Q: How does an antibody grip a site where charged arginines sit beside exposed hydrophobic side chains, one calling for polar partners and the other for shelter from water? The target is arsenate reductase, and the binder is an Fv.

Target sequence: MIKIYHNPRCRKSREGFQILQESRQEFEIIDYLKKGVSFDELKSIIDLLAINPIELIRKNEAIWKDHYKGKILNDAAIISSMIEHPKLIERPIVINKEKAIIGRPPENIKQIL

Starting design: VH: QVQLQESGPGLVKPSETLSLTCTVSGFDKDEFILHWVRQAPGKGLEWLGVIFSDGATDYNTPFTSRLTISVDTSKNQFSLKLSSVTAADTAVYYCAREEMYYLDHWGQGTLVTVSS VL: EIVLTQSPDFQSVTPKEKVTITCRASQSVSKILHWYQQKPDQSPKLLIKHATESASGIPSRFSGSGSGTDFTLTINSLEAEDAATYYCQQSLSFPWTFGQGTKLEIK

Folding the sequences together gives this model.
């Protein structure tokens, strides 16, 4: 089952949704802003993405600028910031089996379909 | 709390433009998704279109030439204009908020009658 | 355009009975299908989102099931206040579409 970590108020996230729709494959929407994300879940996602945790942070968010910018944070602290503040998580994230990608640009999603 | 209220004239003459306003409170003016849906008397629900906070719109196919949906965030107002109306446009018009692809808040609706 | 066909169009039912309303999509909508209740002279009210999830404040007697093309709304023990028209709605793709509605009346 394909999963999309999705914010429908974000244009890039919608473009990712449209790519999944056009693929005709069934998929599940993960409302991570309301449901939140556990530490283990987010760490697993970051491992599948093959990135450093800081690369998943939306650094222009006021929350990041106000609470975390300029601090020296280890990977666990960066992951915890996204658990506490899900708005910090970059979107969309698409997971297909053992593959994951950030849909920026949205066309990258096609690589894992 | 999110509240939506439709307003506009109850009677419109054929060939004229139907113009409605939805006043919204409790929404984030930087992040919104707002829809218009209508219902002819004794009939089902018909989706008209949507506007996103980035200004993007999408309209149901029969209405693409006649329908304009717009927003004025300074007035917390969201509007619909439907040109060249006929009796077939007589309906209750609803504005509604989308959350995650579903409409979780609806206005009370306003009846518009198209008649000479 | 994705067409949603509800069944039945109309049903007269006795309180306490179990009621089942179906919605069939002309193509798969995954689970991106929702159910609304509309009582006479009122706005539609969200009952079930994403095929199976109850909306906030909805009585537990309402449940939804299905995925793909075949969906069901169930009312386990019908109450008199449940007399209404019920609509399914897909939002997988624009244009969004509604089913034609199912009207329930209480005997």
């Amino acid at each position: 089952m394909i999963k999309i970590y999705h914010n429908p108020r974000c244009r890039k996230s919608r473009e990712g949704f449209q790519i999944l729709q056009e693929s005709r494959q069934e998929f599940e929407i993960i409302d991570y802003l309301k449901k939140g994300v556990s530490f283990d879940e987010l760490k697993s996602i970051i491992d599948l993405l093959a990135i450093n945790p800081i690369e998943l942070i939306r650094k222009n968010e006021a929350i990041w600028k106000d609470h975390y910018k300029g601090k020296i944070l280890n990977d666990a602290a960066i992951i915890s910031s996204m658990i506490e503040h899900p708005k910090l998580i970059e979107r969309p994230i698409v997971i297909n089996k053992e593959k994951a990608i950030i849909g920026r640009p949205p066309e990258n999603i096609k690589q894992i379909l | 709390q999110v509240q939506l209220q439709e307003s506009g004239p109850g009677l419109v003459k054929p060939s004229e433009t139907l113009s409605l306003t939805c006043t919204v409170s409790g929404f984030d003016k930087d992040e919104f998704i707002l829809h218009w849906v209508r219902q002819a008397p004794g009939k089902g629900l018909e989706w008209l279109g949507v506007i996103f906070s980035d200004g993007a719109t999408d309209y149901n196919t029969p209405f693409t030439s006649r329908l304009t949906i717009s927003v004025d965030t300074s007035k917390n107002q969201f509007s619909l204009k439907l040109s060249s109306v006929t009796a077939a446009d007589t309906a209750v018009y609803y504005c509604a908020r989308e959350e995650m692809y579903y409409l979780d808040h609806w206005g009370q609706g306003t009846l518009v009658t198209v008649s000479s | 355009e994705i067409v949603l066909t509800q069944s039945p169009d109309f049903q007269s039912v006795t309180p306490k009975e179990k009621v089942t309303i179906t919605c069939r999509a002309s193509q798969s909508v995954s689970k991106i299908l929702h159910w609304y209740q509309q009582k006479p002279d009122q706005s539609p009210k969200l009952l079930i989102k994403h095929a199976t999830e109850s909306a906030s404040g909805i009585p537990s007697r309402f449940s939804g099931s299905g995925s793909g093309t075949d969906f069901t709304l169930t009312i386990n023990s019908l109450e008199a206040e449940d007399a209404a028209t019920y609509y399914c709605q897909q939002s997988l793709s624009f244009p969004w579409t509604f089913g034609q509605g199912t009207k329930l009346e209480i005997k």

A: It has to balance charge pairing against a close nonpolar fit. All structures and changes in binding here come from computation, not measurement. Numbering is sequential along each chain; binder residues are marked VH or VL, and unmarked residues are the target's.

Q: With the starting design as the current lead, what does VH I33F with VL L92T do?

A: VH Ile33, in CDR-H1, rests against Pro8 and Arg9, and VL Leu92, in CDR-L3, against Gln21 and Phe27. The modelled interaction gets much weaker. No reliable pose emerges, so crowding by the ring or lost nonpolar contact is only a guess.

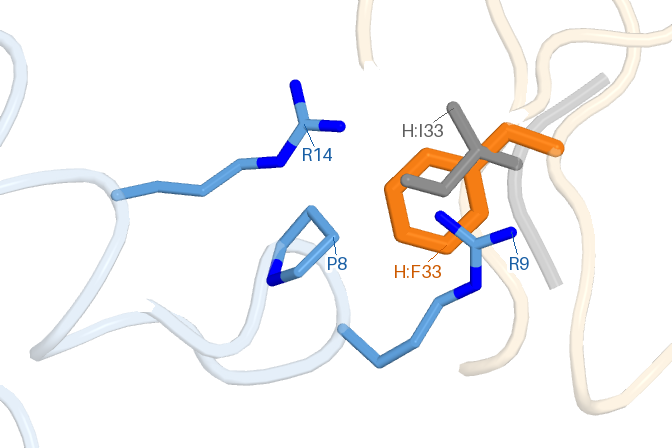
VH I33F near Pro8, Arg9 and Arg14, with the old side chain gray, the new one orange and target residues blue. Throughout, dashed lines are the polar contacts of just the one model drawn; some don't hold up in repeat predictions, and the text doesn't count them.

Q: What about VH E99D with VL L92R?

A: VH Glu99, in CDR-H3, makes a salt bridge and a backbone hydrogen bond with Arg9, while VL Leu92 meets Gln21 and Phe27. Predicted binding weakens sharply, and the pose is uncertain. An added arginine may suit this arginine-rich site poorly.

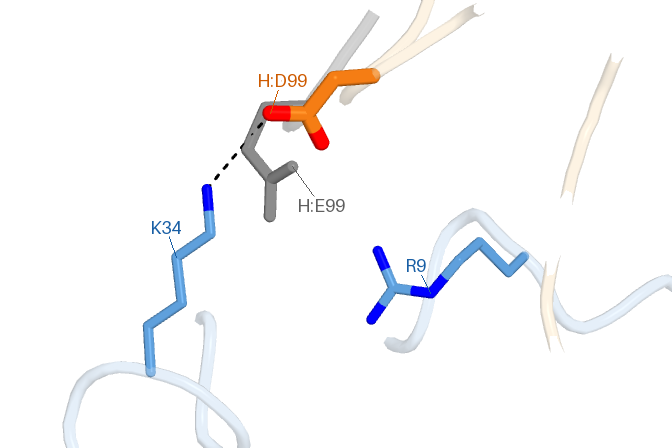
VH E99D beside Arg9 and Lys34.

Q: And VL S91H/S93A, both in CDR-L3?

A: VL Ser91 grazes Phe17, and VL Ser93 lies against Gln21. This candidate binds far more weakly in the model. Without a dependable pose, contacts cannot explain why.

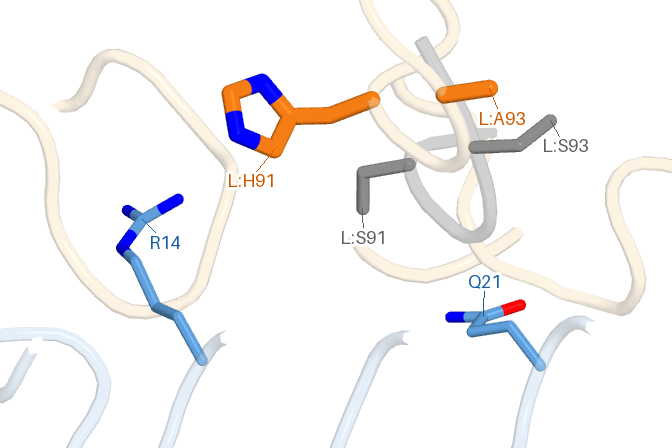
VL S91H/S93A with Arg14 and Gln21.

Q: How does VH F32M with VL S30D fare?

A: VH Phe32 only brushes Arg9, as VL Ser30 does Glu26 and Phe27. The computed interaction is much weaker. Neither replacement holds a steady contact, and the binder shifts. VH Glu98 and VH Tyr101 reach Arg14, but contacts with Pro8, Ile29 and Glu26 are lost, which probably costs more.

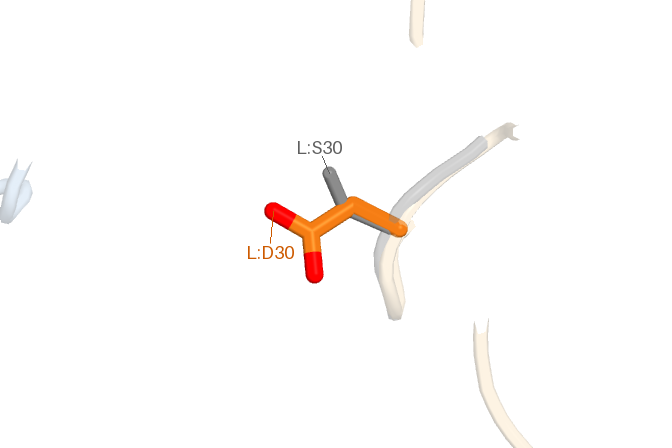
VL S30D, with the old binder laid onto the new pose and no target residue near enough to draw.

Q: What happens with VH I33V/E99D?

A: Both original residues engage Arg9, and VH Ile33 also touches Pro8. Shortening them greatly weakens the modelled interaction. The valine misses Pro8, and the aspartate keeps the salt bridge without the backbone bond. VL contacts with Glu26 and Phe27 also lapse, apparently outweighing gains at Arg14.

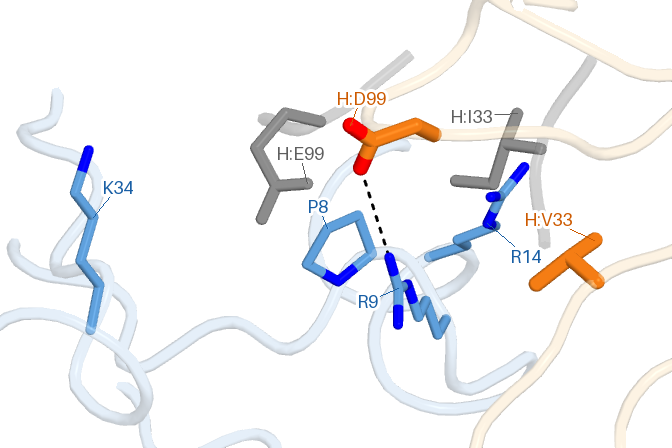
VH I33V/E99D among Pro8, Arg9, Arg14 and Lys34.

Q: And VL S28T/I32L, in CDR-L1?

A: VL Ser28 hydrogen-bonds to Glu26, and VL Ile32 spans Phe17, Phe27 and Ile29. Predicted binding gets weaker. The threonine merely skims Arg24 and the leucine keeps only Phe17, though VH gains contacts with Arg14. Isoleucine's branching may fit this hydrophobic patch better.

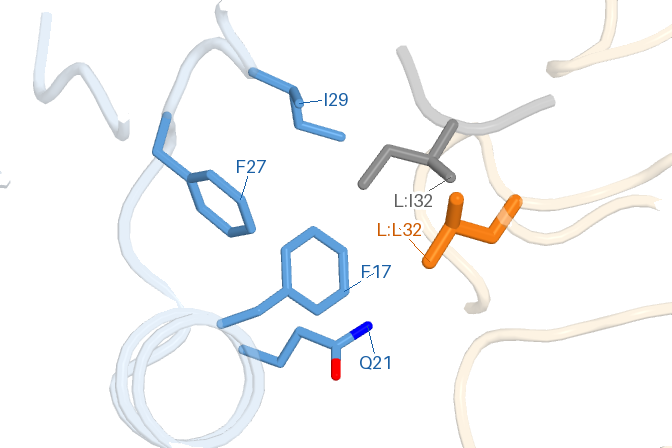
VL I32L facing Phe17, Gln21, Phe27 and Ile29.

Q: What comes of VH E31I with VL S93R?

A: VH Glu31, in CDR-H1, hardly reaches Arg9, and VL Ser93 adjoins Gln21. The result is a weaker modelled interaction. Hydrogen bonds involving backbone form with Arg9 and Gln21, and VH Asp54 pairs with Arg11. However, VL Arg93 sits near Arg24, and repulsion may offset those gains.

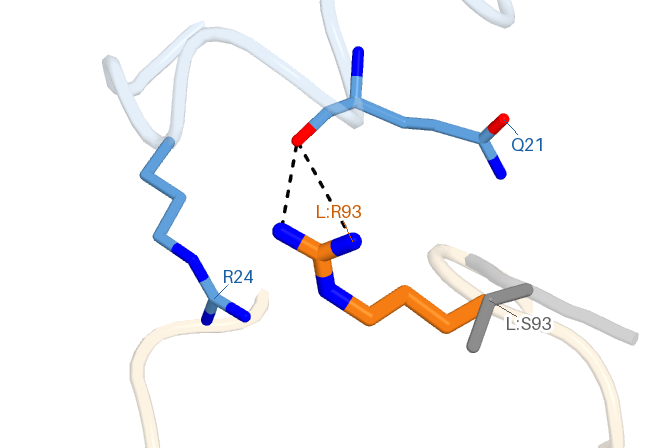
VL S93R near Gln21 and Arg24.

Q: Suppose those positions take VH E31R and VL S93N instead?

A: Starting from the same contacts with Arg9 and Gln21, computed binding becomes far weaker. VH Arg31 lies along Arg9 with a backbone hydrogen bond, VL Asn93 and VL Leu92 bond to Gln21, and VH Asp54 again pairs with Arg11. Yet the new arginine approaches Lys87, suggesting that extra hydrogen bonds do not repay a misplaced positive charge.

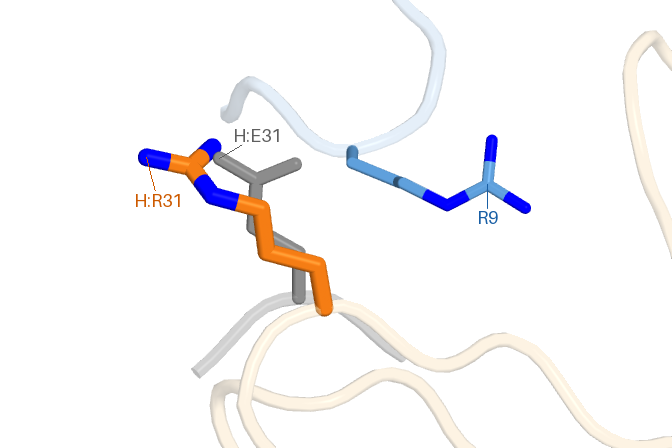
VH E31R beside Arg9.

Q: What about VH F52I with VL I32L?

A: VH Phe52, in CDR-H2, leans on Arg14, and VL Ile32 covers the hydrophobic patch. The interaction weakens in the model. VH Ile52 touches Arg9 and Arg14, while VL Leu32 again keeps only Phe17. The pose shifts, adding salt bridges to Arg11, Arg14 and Lys87 but shedding contacts with Glu26, Phe27 and Ile29. Charge pairing seems a poor substitute for that coverage.

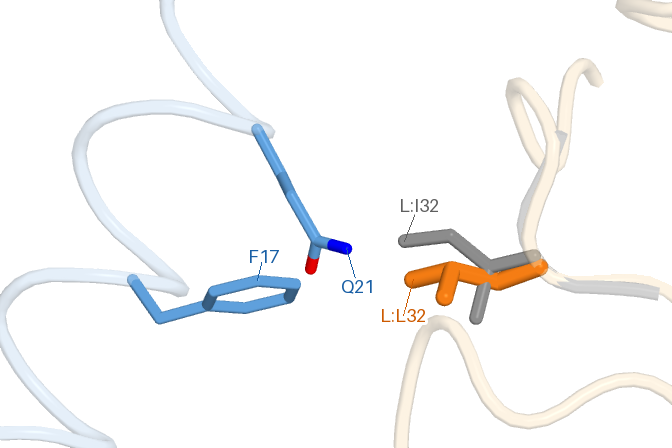
VL I32L near Phe17 and Gln21, with the old binder laid onto the new pose.

Q: How does VH E31D/D54S do?

A: VH Glu31 and VH Asp54 make only glancing contact with Arg9 and Arg11, respectively. Binding is predicted to be much weaker, with no trustworthy pose. Removing an acid near these arginines could contribute.

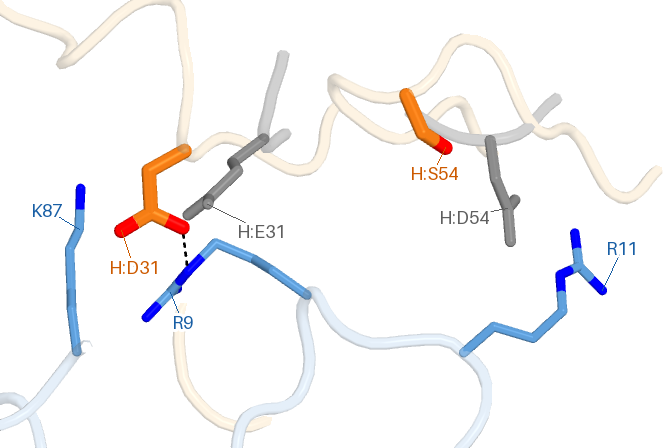
VH E31D/D54S with Arg9, Arg11 and Lys87.

Q: And VH E31D with VL S91I?

A: The original residues just brush Arg9 and Phe17, respectively. Here the modelled interaction weakens greatly. The pose is unresolved, leaving the cause open.

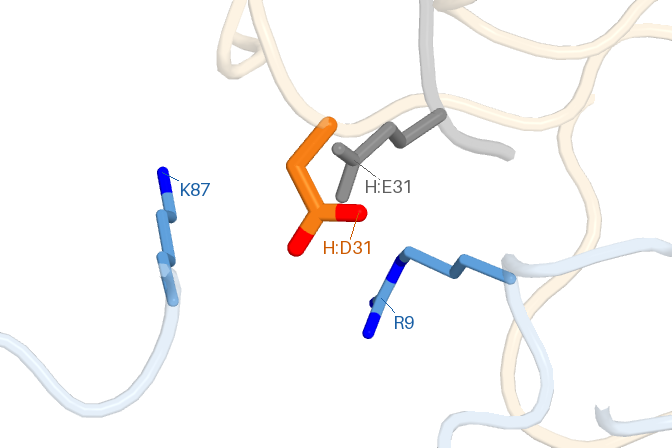
VH E31D near Arg9 and Lys87.

Q: What does VH Y101M with VL E53F give?

A: VH Tyr101, in CDR-H3, hydrogen-bonds to His6 and nestles against it, Pro8, Phe17 and Ile29. VL Glu53, in CDR-L2, grazes Lys35. The modelled interaction gets much stronger, and this candidate becomes the current lead. VH Met101 touches only Phe17 and VL Phe53 has no lasting partner, so their contacts do not explain the gain. Removing tyrosine's bulk might ease the fit, but neither mutation is tested alone.

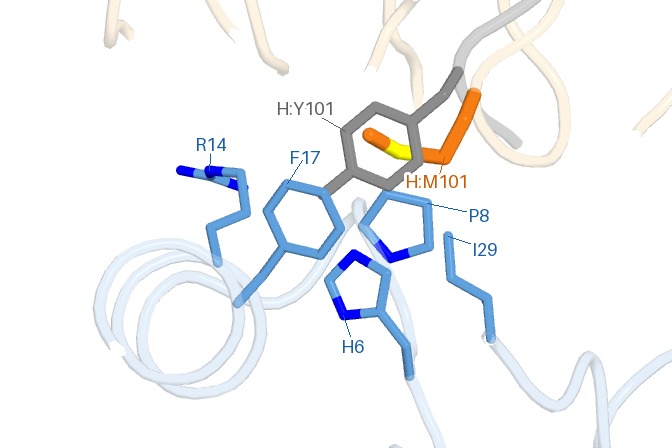
VH Y101M among His6, Pro8, Arg14, Phe17 and Ile29.

Q: On that background, what about VH F52Y with VL L92F?

A: VH Phe52 meets Arg14, and VL Leu92 meets Gln21 and Phe27. Predicted binding is essentially unchanged, so neither mutation is kept. Both replacements retain those partners, and VH Glu31 gains a salt bridge to Lys87. The larger side chains appear to be tolerated.

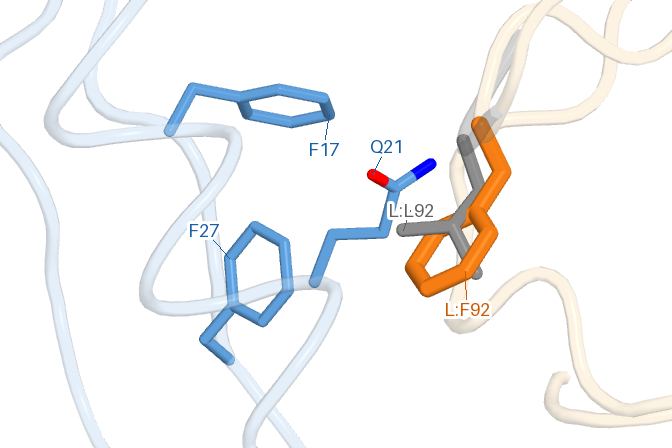
VL L92F beside Phe17, Gln21 and Phe27.

Q: And VH D54S with VL I32V?

A: In the current lead, VH Asp54 forms salt bridges with Arg11 and Arg14, and VL Ile32 still spans Phe17, Phe27 and Ile29. The computed interaction becomes far weaker. No pose is convincing, but trimming charge pairing and nonpolar surface together is a plausible cause.

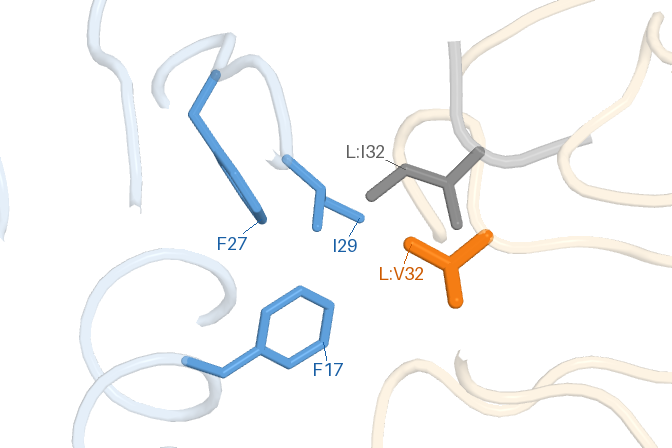
VL I32V facing Phe17, Phe27 and Ile29.

Q: What follows from VH D28S/E98D?

A: VH Asp28 has no regular partner, while VH Glu98 makes a backbone hydrogen bond with Arg9. Much weaker binding is predicted. The binder's placement is uncertain, as is the reason.

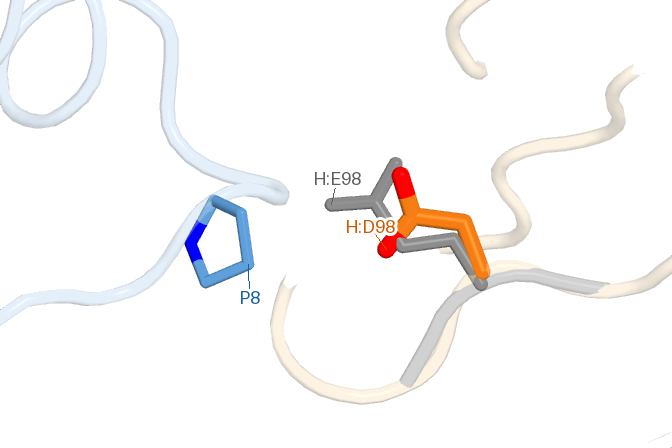
VH E98D near Pro8, with the variant laid onto the earlier design's pose.

Q: How about VH E98P/M101H?

A: VH Glu98 has that bond with Arg9, and VH Met101 touches Phe17. The modelled interaction gets stronger, making this the current lead. VH His101 hydrogen-bonds to His6 and contacts Phe17 and Ile29. VH Pro98 has no stable contact, and VH Glu99 loses both links to Arg9. Histidine may supply a tyrosine-like bond from a smaller ring, and proline may stiffen the loop, but their effects cannot be separated.

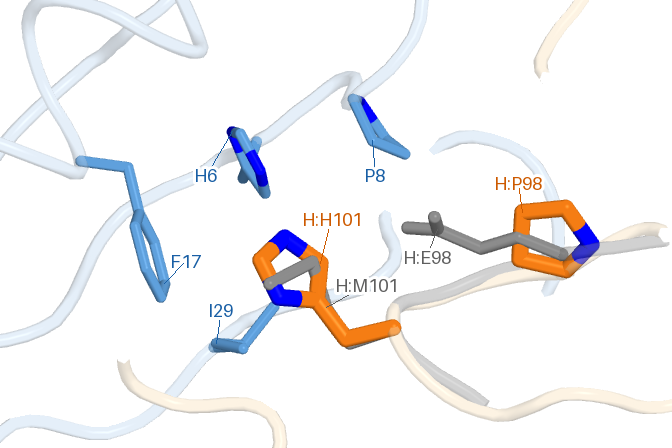
VH E98P/M101H with His6, Pro8, Phe17 and Ile29.

Q: Which design ranks highest overall?

A: The one carrying VH E98P/Y101H and VL E53F relative to the start. Its predicted binding is far stronger, and its interface is modelled with confidence.

Its sequence: VH: QVQLQESGPGLVKPSETLSLTCTVSGFDKDEFILHWVRQAPGKGLEWLGVIFSDGATDYNTPFTSRLTISVDTSKNQFSLKLSSVTAADTAVYYCARPEMHYLDHWGQGTLVTVSS VL: EIVLTQSPDFQSVTPKEKVTITCRASQSVSKILHWYQQKPDQSPKLLIKHATFSASGIPSRFSGSGSGTDFTLTINSLEAEDAATYYCQQSLSFPWTFGQGTKLEIK

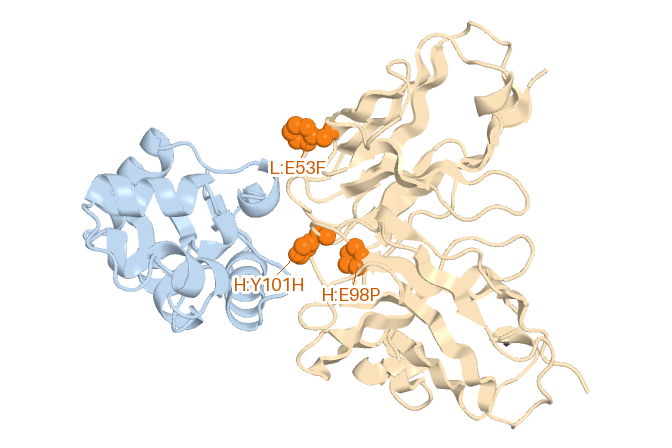
The final complex, with the target pale blue, the binder pale orange and side chains that differ from the start as orange spheres.

Q: So what does this target want from a binder?

A: The predictions favor nonpolar cover for Phe17, Phe27 and Ile29, with isoleucine at VL 32 and leucine or phenylalanine at VL 92, beside a small VL Ser93 at Gln21. VH Ile33 and VH Met100 cover Pro8, and a compact, hydrogen-bonding histidine at VH 101 meets His6. For the arginines, they favor VH Glu31 at Arg9, VH Asp54 at Arg11 and Arg14, and an aromatic ring at VH 52 against Arg14.

They disfavor positive charge near Arg24 or Lys87, removing the acid at VH 54, and trading hydrophobic coverage for extra salt bridges. Because the mutations come in pairs, each single-position preference remains an inference.